# Fitting a minibinder to nitrogen regulatory protein P-II

The surface to be covered on this target, nitrogen regulatory protein P-II from Chloroflexota, consists mostly of β-strands rich in hydrophobic side chains. Loops and helical segments complete the patch, adding several arginines and aromatic residues.

Target sequence: MKLILAILRDIDHDAVSQALTSAGYRVTMIASTGGFWRRGNTTLMVGCEDEQVEPALQIIRNNCQTPAEPGTRHATIFVIKVDQYVHF

Starting binder, 90 residues: SNEAMRLLADVLAEIAKYLYPDIEILGVDFLYEAEEIIVDGEPARRAEIFIKFREGGKIYLLTIRAYVFENPEDPEVPSITIYGIEVKEQ

A model of the two together, with the target as the first chain:
Amino acid sequence: MKLILAILRDIDHDAVSQALTSAGYRVTMIASTGGFWRRGNTTLMVGCEDEQVEPALQIIRNNCQTPAEPGTRHATIFVIKVDQYVHF
Amino acid sequence: SNEAMRLLADVLAEIAKYLYPDIEILGVDFLYEAEEIIVDGEPARRAEIFIKFREGGKIYLLTIRAYVFENPEDPEVPSITIYGIEVKEQ
Repeated sequence: MKLILAILRDIDHDAVSQALTSAGYRVTMIASTGGFWRRGNTTLMVGCEDEQVEPALQIIRNNCQTPAEPGTRHATIFVIKVDQYVHF
Repeated sequence: SNEAMRLLADVLAEIAKYLYPDIEILGVDFLYEAEEIIVDGEPARRAEIFIKFREGGKIYLLTIRAYVFENPEDPEVPSITIYGIEVKEQ
């Protein structure tokens, strides 16, 4: 079981969320104010099976608008697995 | 990167507030180790995320321990394995 955290620009979140739900993913939106308005991001949480991760990443990539400025990122994405217990 | 870890730490604090709406977040910090280690045959770096919060007049520290893996199919999308979660009253 995987959790995808997608931290998206506000302009992209609606298109990405709709594309993911249309593909059958469960999507939870958590609004993050990010403090200053230039950090206006929306966080989507997507829970899925291991084999569903790569298709979800493709959907996210395909539904973000091209950044207007060079060096600006579309999104920051983390794929999270919670291990039951791991010692070192 | 440290910028990505700051974003992750902030988002995890927002998730904690979403799950436990009666808490007050007092501070968010992280430690991201530069040293690579091998976890289940893959290179990873250790991270710890610290979320200080107040509940019921008491102060607690939430520590989330994780391994951060590069994703070879998409190096800009790291994979994270959480291996420990601890809450201690301060």

All structures and effects on binding described here were predicted by computer, and none was measured in a laboratory. Each step mutated the running best, initially the starting binder, and was compared with it.

## Step 1: T81M

T81M, in the binder's fifth strand, left the ranking about the same. Neither the threonine nor the methionine version could be placed reliably on the target, so there were no contacts to interpret. The starting design stayed.

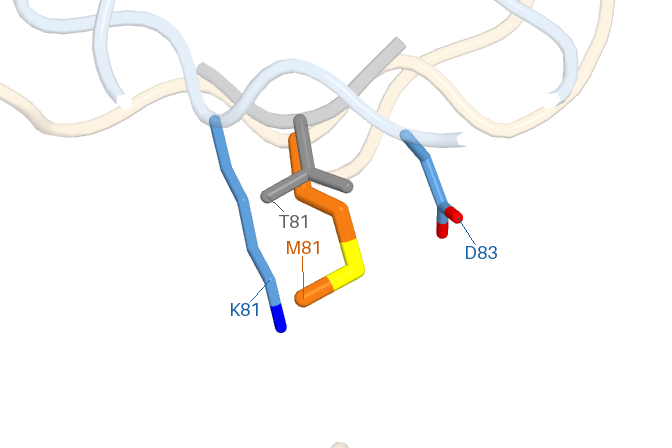
T81M near target K81 and D83, with the old side chain in gray, the new one in orange and target residues in blue. Only one of the repeated predictions is pictured each time, with dashes for its possible hydrogen bonds; the discussion ignores those that don't recur across predictions.

## Step 2: I80V

I80V, next door on strand 5, ranked better and became the running best. The previously uncertain binder now had a defined position, with its V80 making backbone hydrogen bonds to target V79 and K81, as paired β-strands do. Valine is one carbon smaller than isoleucine and may have let the backbones approach more easily.

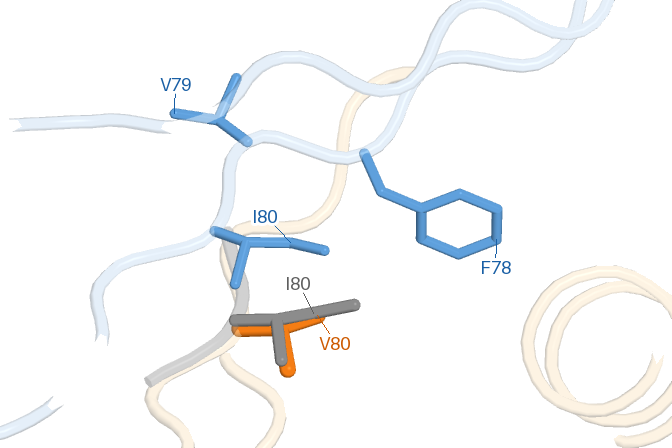
I80V beside target F78, V79 and I80.

## Step 3: L8K+E76D

Predicted affinity was far lower with L8K+E76D, and the pair was dropped. Binder L8, in helix 1, had rested against target F78, while loop residue E76 had grazed target I77. Afterwards the binder had no dependable placement. A charged lysine facing a hydrophobic patch was a plausible cause, though this step did not separate the mutations.

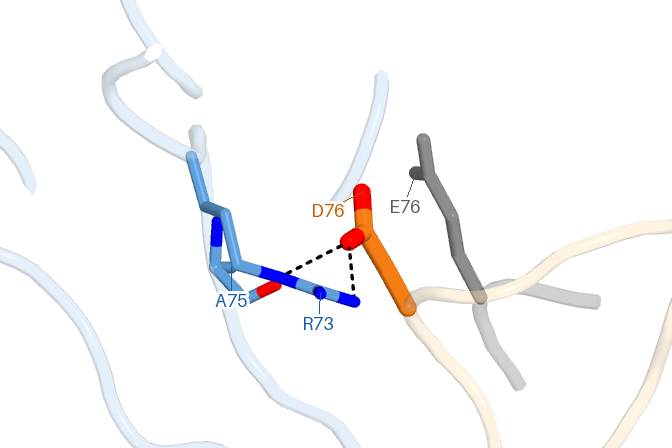
E76D with target R73 and A75.

## Step 4: S79T+I85V

S79T+I85V, both on strand 5, ranked worse and was not kept. Threonine, like serine, only brushed target V79. Binder I85 had packed against target V86 and F88, whereas valine found no consistent partner. Farther away, binder Y18 lost its contact with target T28. The cost could not be assigned to either mutation from this pair alone.

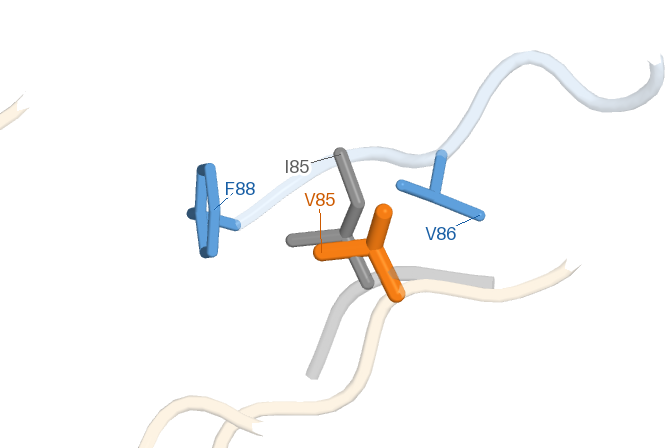
I85V near target V86 and F88.

## Step 5: E76D

On its own, E76D had a neutral predicted effect and was not carried forward. Where glutamate had grazed target I77, aspartate formed a backbone hydrogen bond with it, and also packed and formed a salt bridge with target R73. These additions brought no evident gain. The result did point to L8K as the likely problem in step 3.

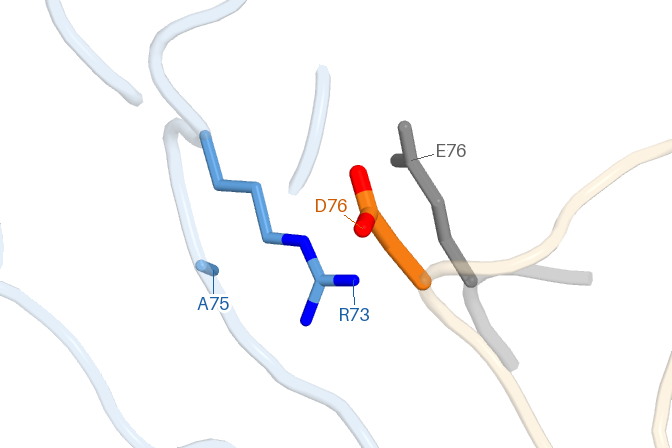
E76D alongside target R73 and A75.

## Step 6: A4D

A4D, in helix 1, was expected to help, and it joined I80V in the running best. Aspartate kept alanine's contact with target F78 and added a salt bridge to target R73. Elsewhere, binder E76 gained a hydrogen bond to the backbone of target H74, and binder T81 settled against target K81. Pairing an acid with the arginine may have steadied the wider interface.

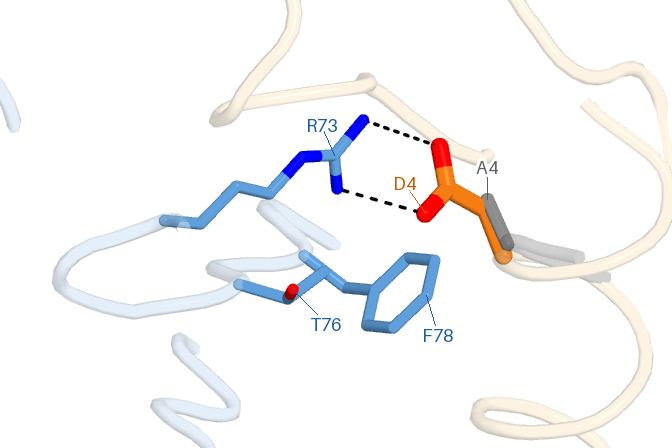
A4D with target R73, T76 and F78.

## Step 7: V77M+T81Y

The predicted effect of V77M+T81Y was strongly negative, so both strand 5 mutations were discarded. Methionine kept valine's contacts with target L57 and I77 and also reached R61. Tyrosine still lay against target K81 and added packing and a hydrogen bond with D83.

However, binder V80 lost its packing with target I80, and binder I82 lost both its backbone bond to target K81 and its contact with V82. One or both larger side chains probably pushed the paired strands apart.

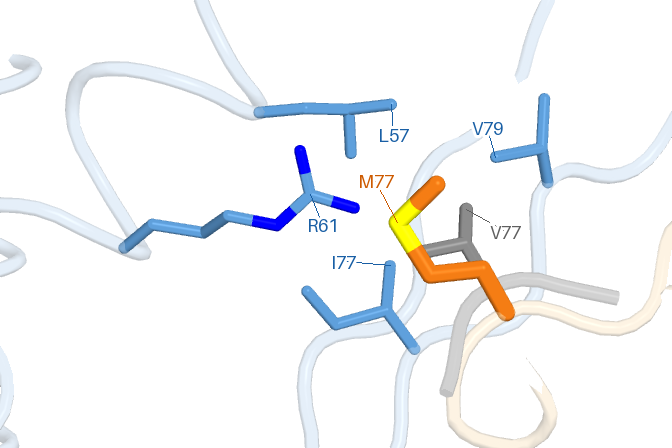
V77M among target L57, R61, I77 and V79.

## Step 8: D10E

Predicted affinity was essentially unchanged by D10E in helix 1, and the running best stood. Aspartate had leaned on target W37. The longer glutamate did too, adding a hydrogen bond to it and a salt bridge to target R38. Such polar contacts compete with water, which may explain why they earned nothing here.

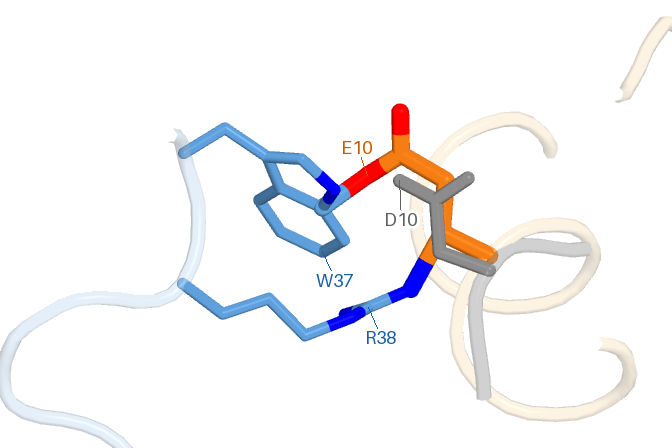
D10E next to target W37 and R38.

## Step 9: E76H

E76H, in the loop before strand 5, ranked worse and was set aside. Glutamate had packed against target R73 and hydrogen bonded to the backbones of H74 and I77. Histidine made only glancing contact with R73 and I77. Since aspartate had been tolerated, this position seemed to prefer an acid beside the target's arginine.

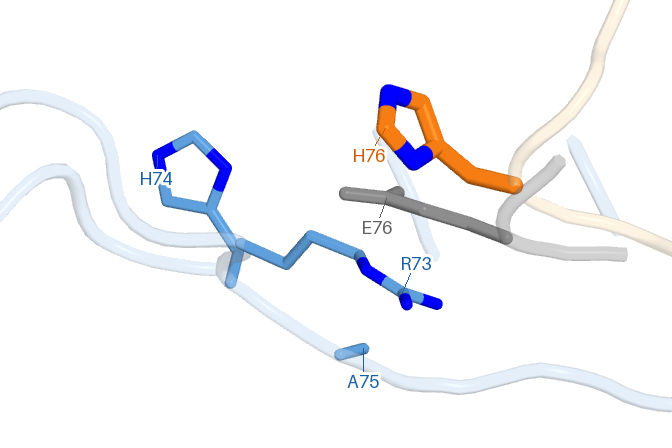
E76H near target R73, H74 and A75.

## Step 10: I85V

I85V alone made little difference to the ranking, and isoleucine stayed. Its packing against target F88 gave way to a faint contact between valine and target V86, suggesting that this end of strand 5 contributed little. The loss in step 4 may therefore have come from S79T or the combination, although the running best had since gained A4D.

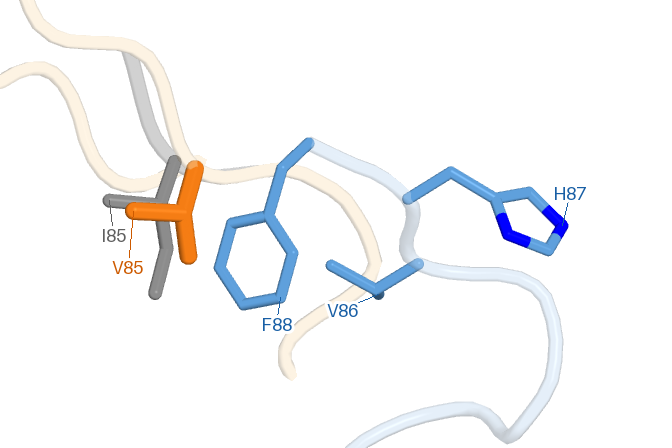
I85V with target V86, H87 and F88.

## Step 11: D4F+V77R

D4F+V77R was expected to hurt badly and was rejected. Binder D4 had paired with target R73 and touched F78, while binder V77 had sat against target L57 and I77. The mutant could not be positioned with any certainty. Removing the helix's salt bridge, or putting a long positive side chain on a hydrophobic spot near target R61, could each have contributed.

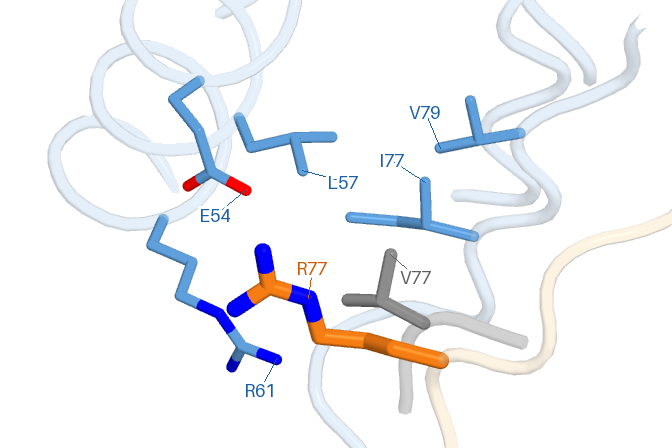
V77R among target E54, L57, R61, I77 and V79.

## Step 12: S79D

With S79D, predicted affinity was lower, so serine remained. Both residues only skimmed target V79, but binder E76 lost its hydrogen bond to the backbone of target H74. The local contacts explained little. Aspartate is generally a poor strand former and may have disturbed strand 5.

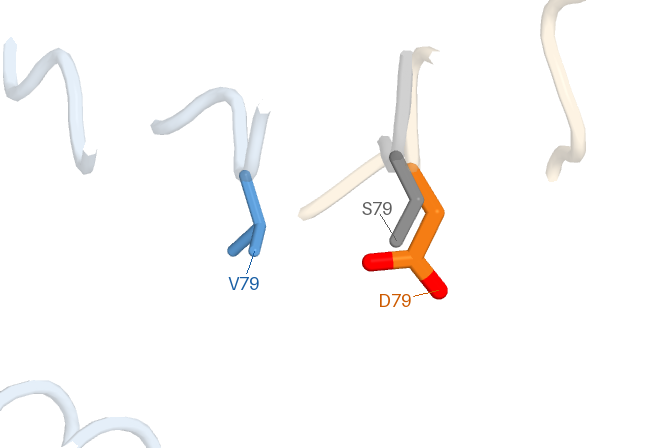
S79D beside target V79.

## Step 13: I15V+P78I

I15V+P78I ranked far better, and both mutations entered the running best. In helix 1, I15 had contacted target L5 and M45, and valine kept only M45. In strand 5, isoleucine retained proline's packing with target F78 and backbone bond to V79, and added a backbone bond to I77. Meanwhile, binder D4 lost contact with target F78, and binder V11 with target T43.

Proline lacks a backbone NH to donate, so replacing it plausibly extended the strand pairing. Neither mutation was tried alone, however, so the credit belonged to the pair.

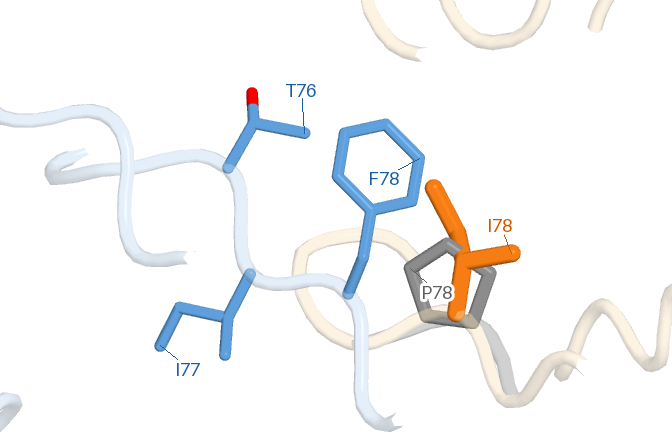
P78I alongside target T76, I77 and F78.

## Step 14: I85F

The predicted effect of I85F was negligible, and it was not adopted. Isoleucine had packed against target V86 and F88, while phenylalanine merely grazed target Y85. As in step 10, giving up this packing appeared to cost little.

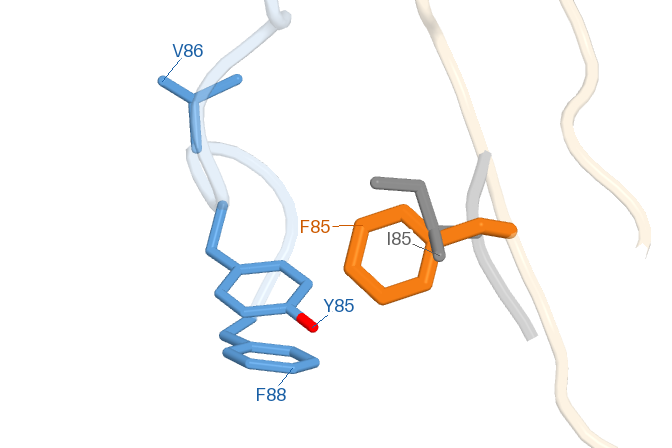
I85F near target Y85, V86 and F88.

## Step 15: S79H

S79H ranked about level with the running best, which kept its serine. Histidine turned a marginal contact with target V79 into fuller packing. There was apparently room for a ring at this strand position, but no reward for it.

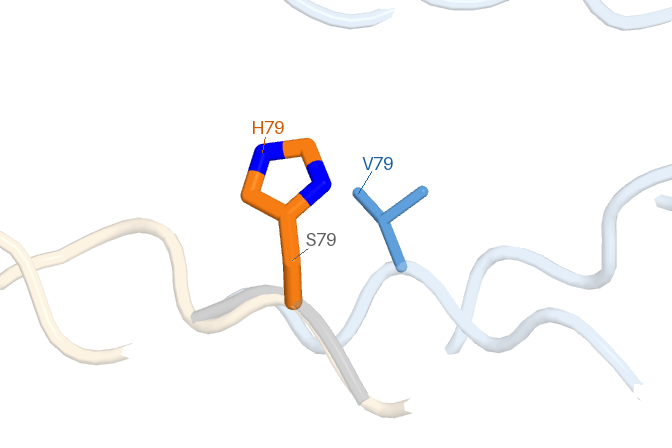
S79H next to target V79.

## Step 16: D10S

D10S was expected neither to help nor to hurt, and aspartate was retained. Binder D10 had hydrogen bonded to target W37 and packed against W37 and R38, whereas serine made no lasting contact. Together with D10E, this suggested that the helix did not depend on this side chain.

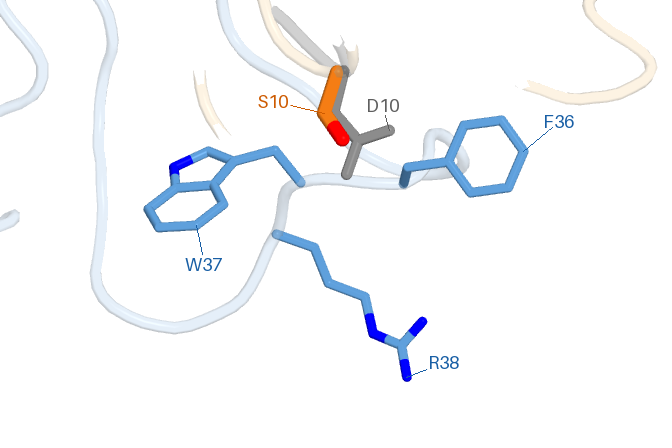
D10S with target F36, W37 and R38.

## The best design

The best design overall came from step 13 and carried A4D+I15V+P78I+I80V. It ranked far better than the start, and its interface was predicted with confidence.

Final sequence: SNEDMRLLADVLAEVAKYLYPDIEILGVDFLYEAEEIIVDGEPARRAEIFIKFREGGKIYLLTIRAYVFENPEDPEVISVTIYGIEVKEQ

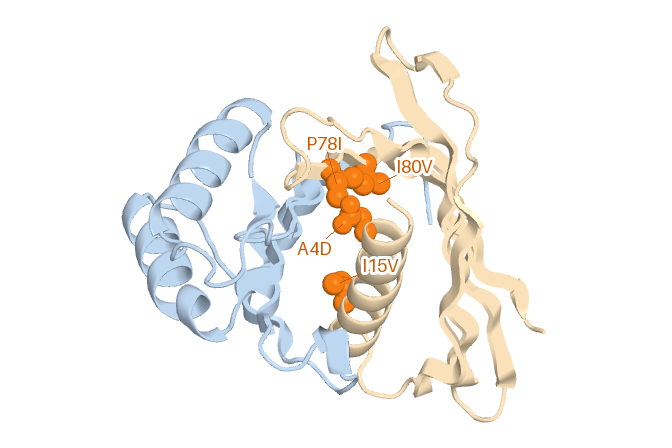
The whole final complex, with the target in pale blue, the binder in pale orange and side chains that differ from the start as orange spheres.

## What this target wants from a binder

Above all, the predictions favored strand pairing, with the backbones of binder positions 76, 78, 80 and 82 bonded along target I77 to D83. Branched hydrophobic residues suited this strand: binder V77 met target L57 and I77, binder I78 met target F78, and binder V80 and I82 covered target I80 and V82. Valine ranked above isoleucine at 80.

Helix 1 supplied another hydrophobic face in the modelled complex, with binder L7, L8, V11, V15 and Y18 covering target I7, T28, I30, M45, T76 and F78. Acidic residues were favored at binder positions 4 and 76, beside target R73. Binder E14 and D74 also paired with target R38 and R61, respectively, though neither was varied. Positions 10 and 85 tolerated the single substitutions tried.

The predictions argued against histidine at binder position 76, aspartate at 79 and probably lysine at 8. Paired mutations also cast suspicion on long side chains at 77 and proline at 78. Extra side-chain contacts often brought no predicted gain, and the favored designs kept the strands paired and the hydrophobic patch covered.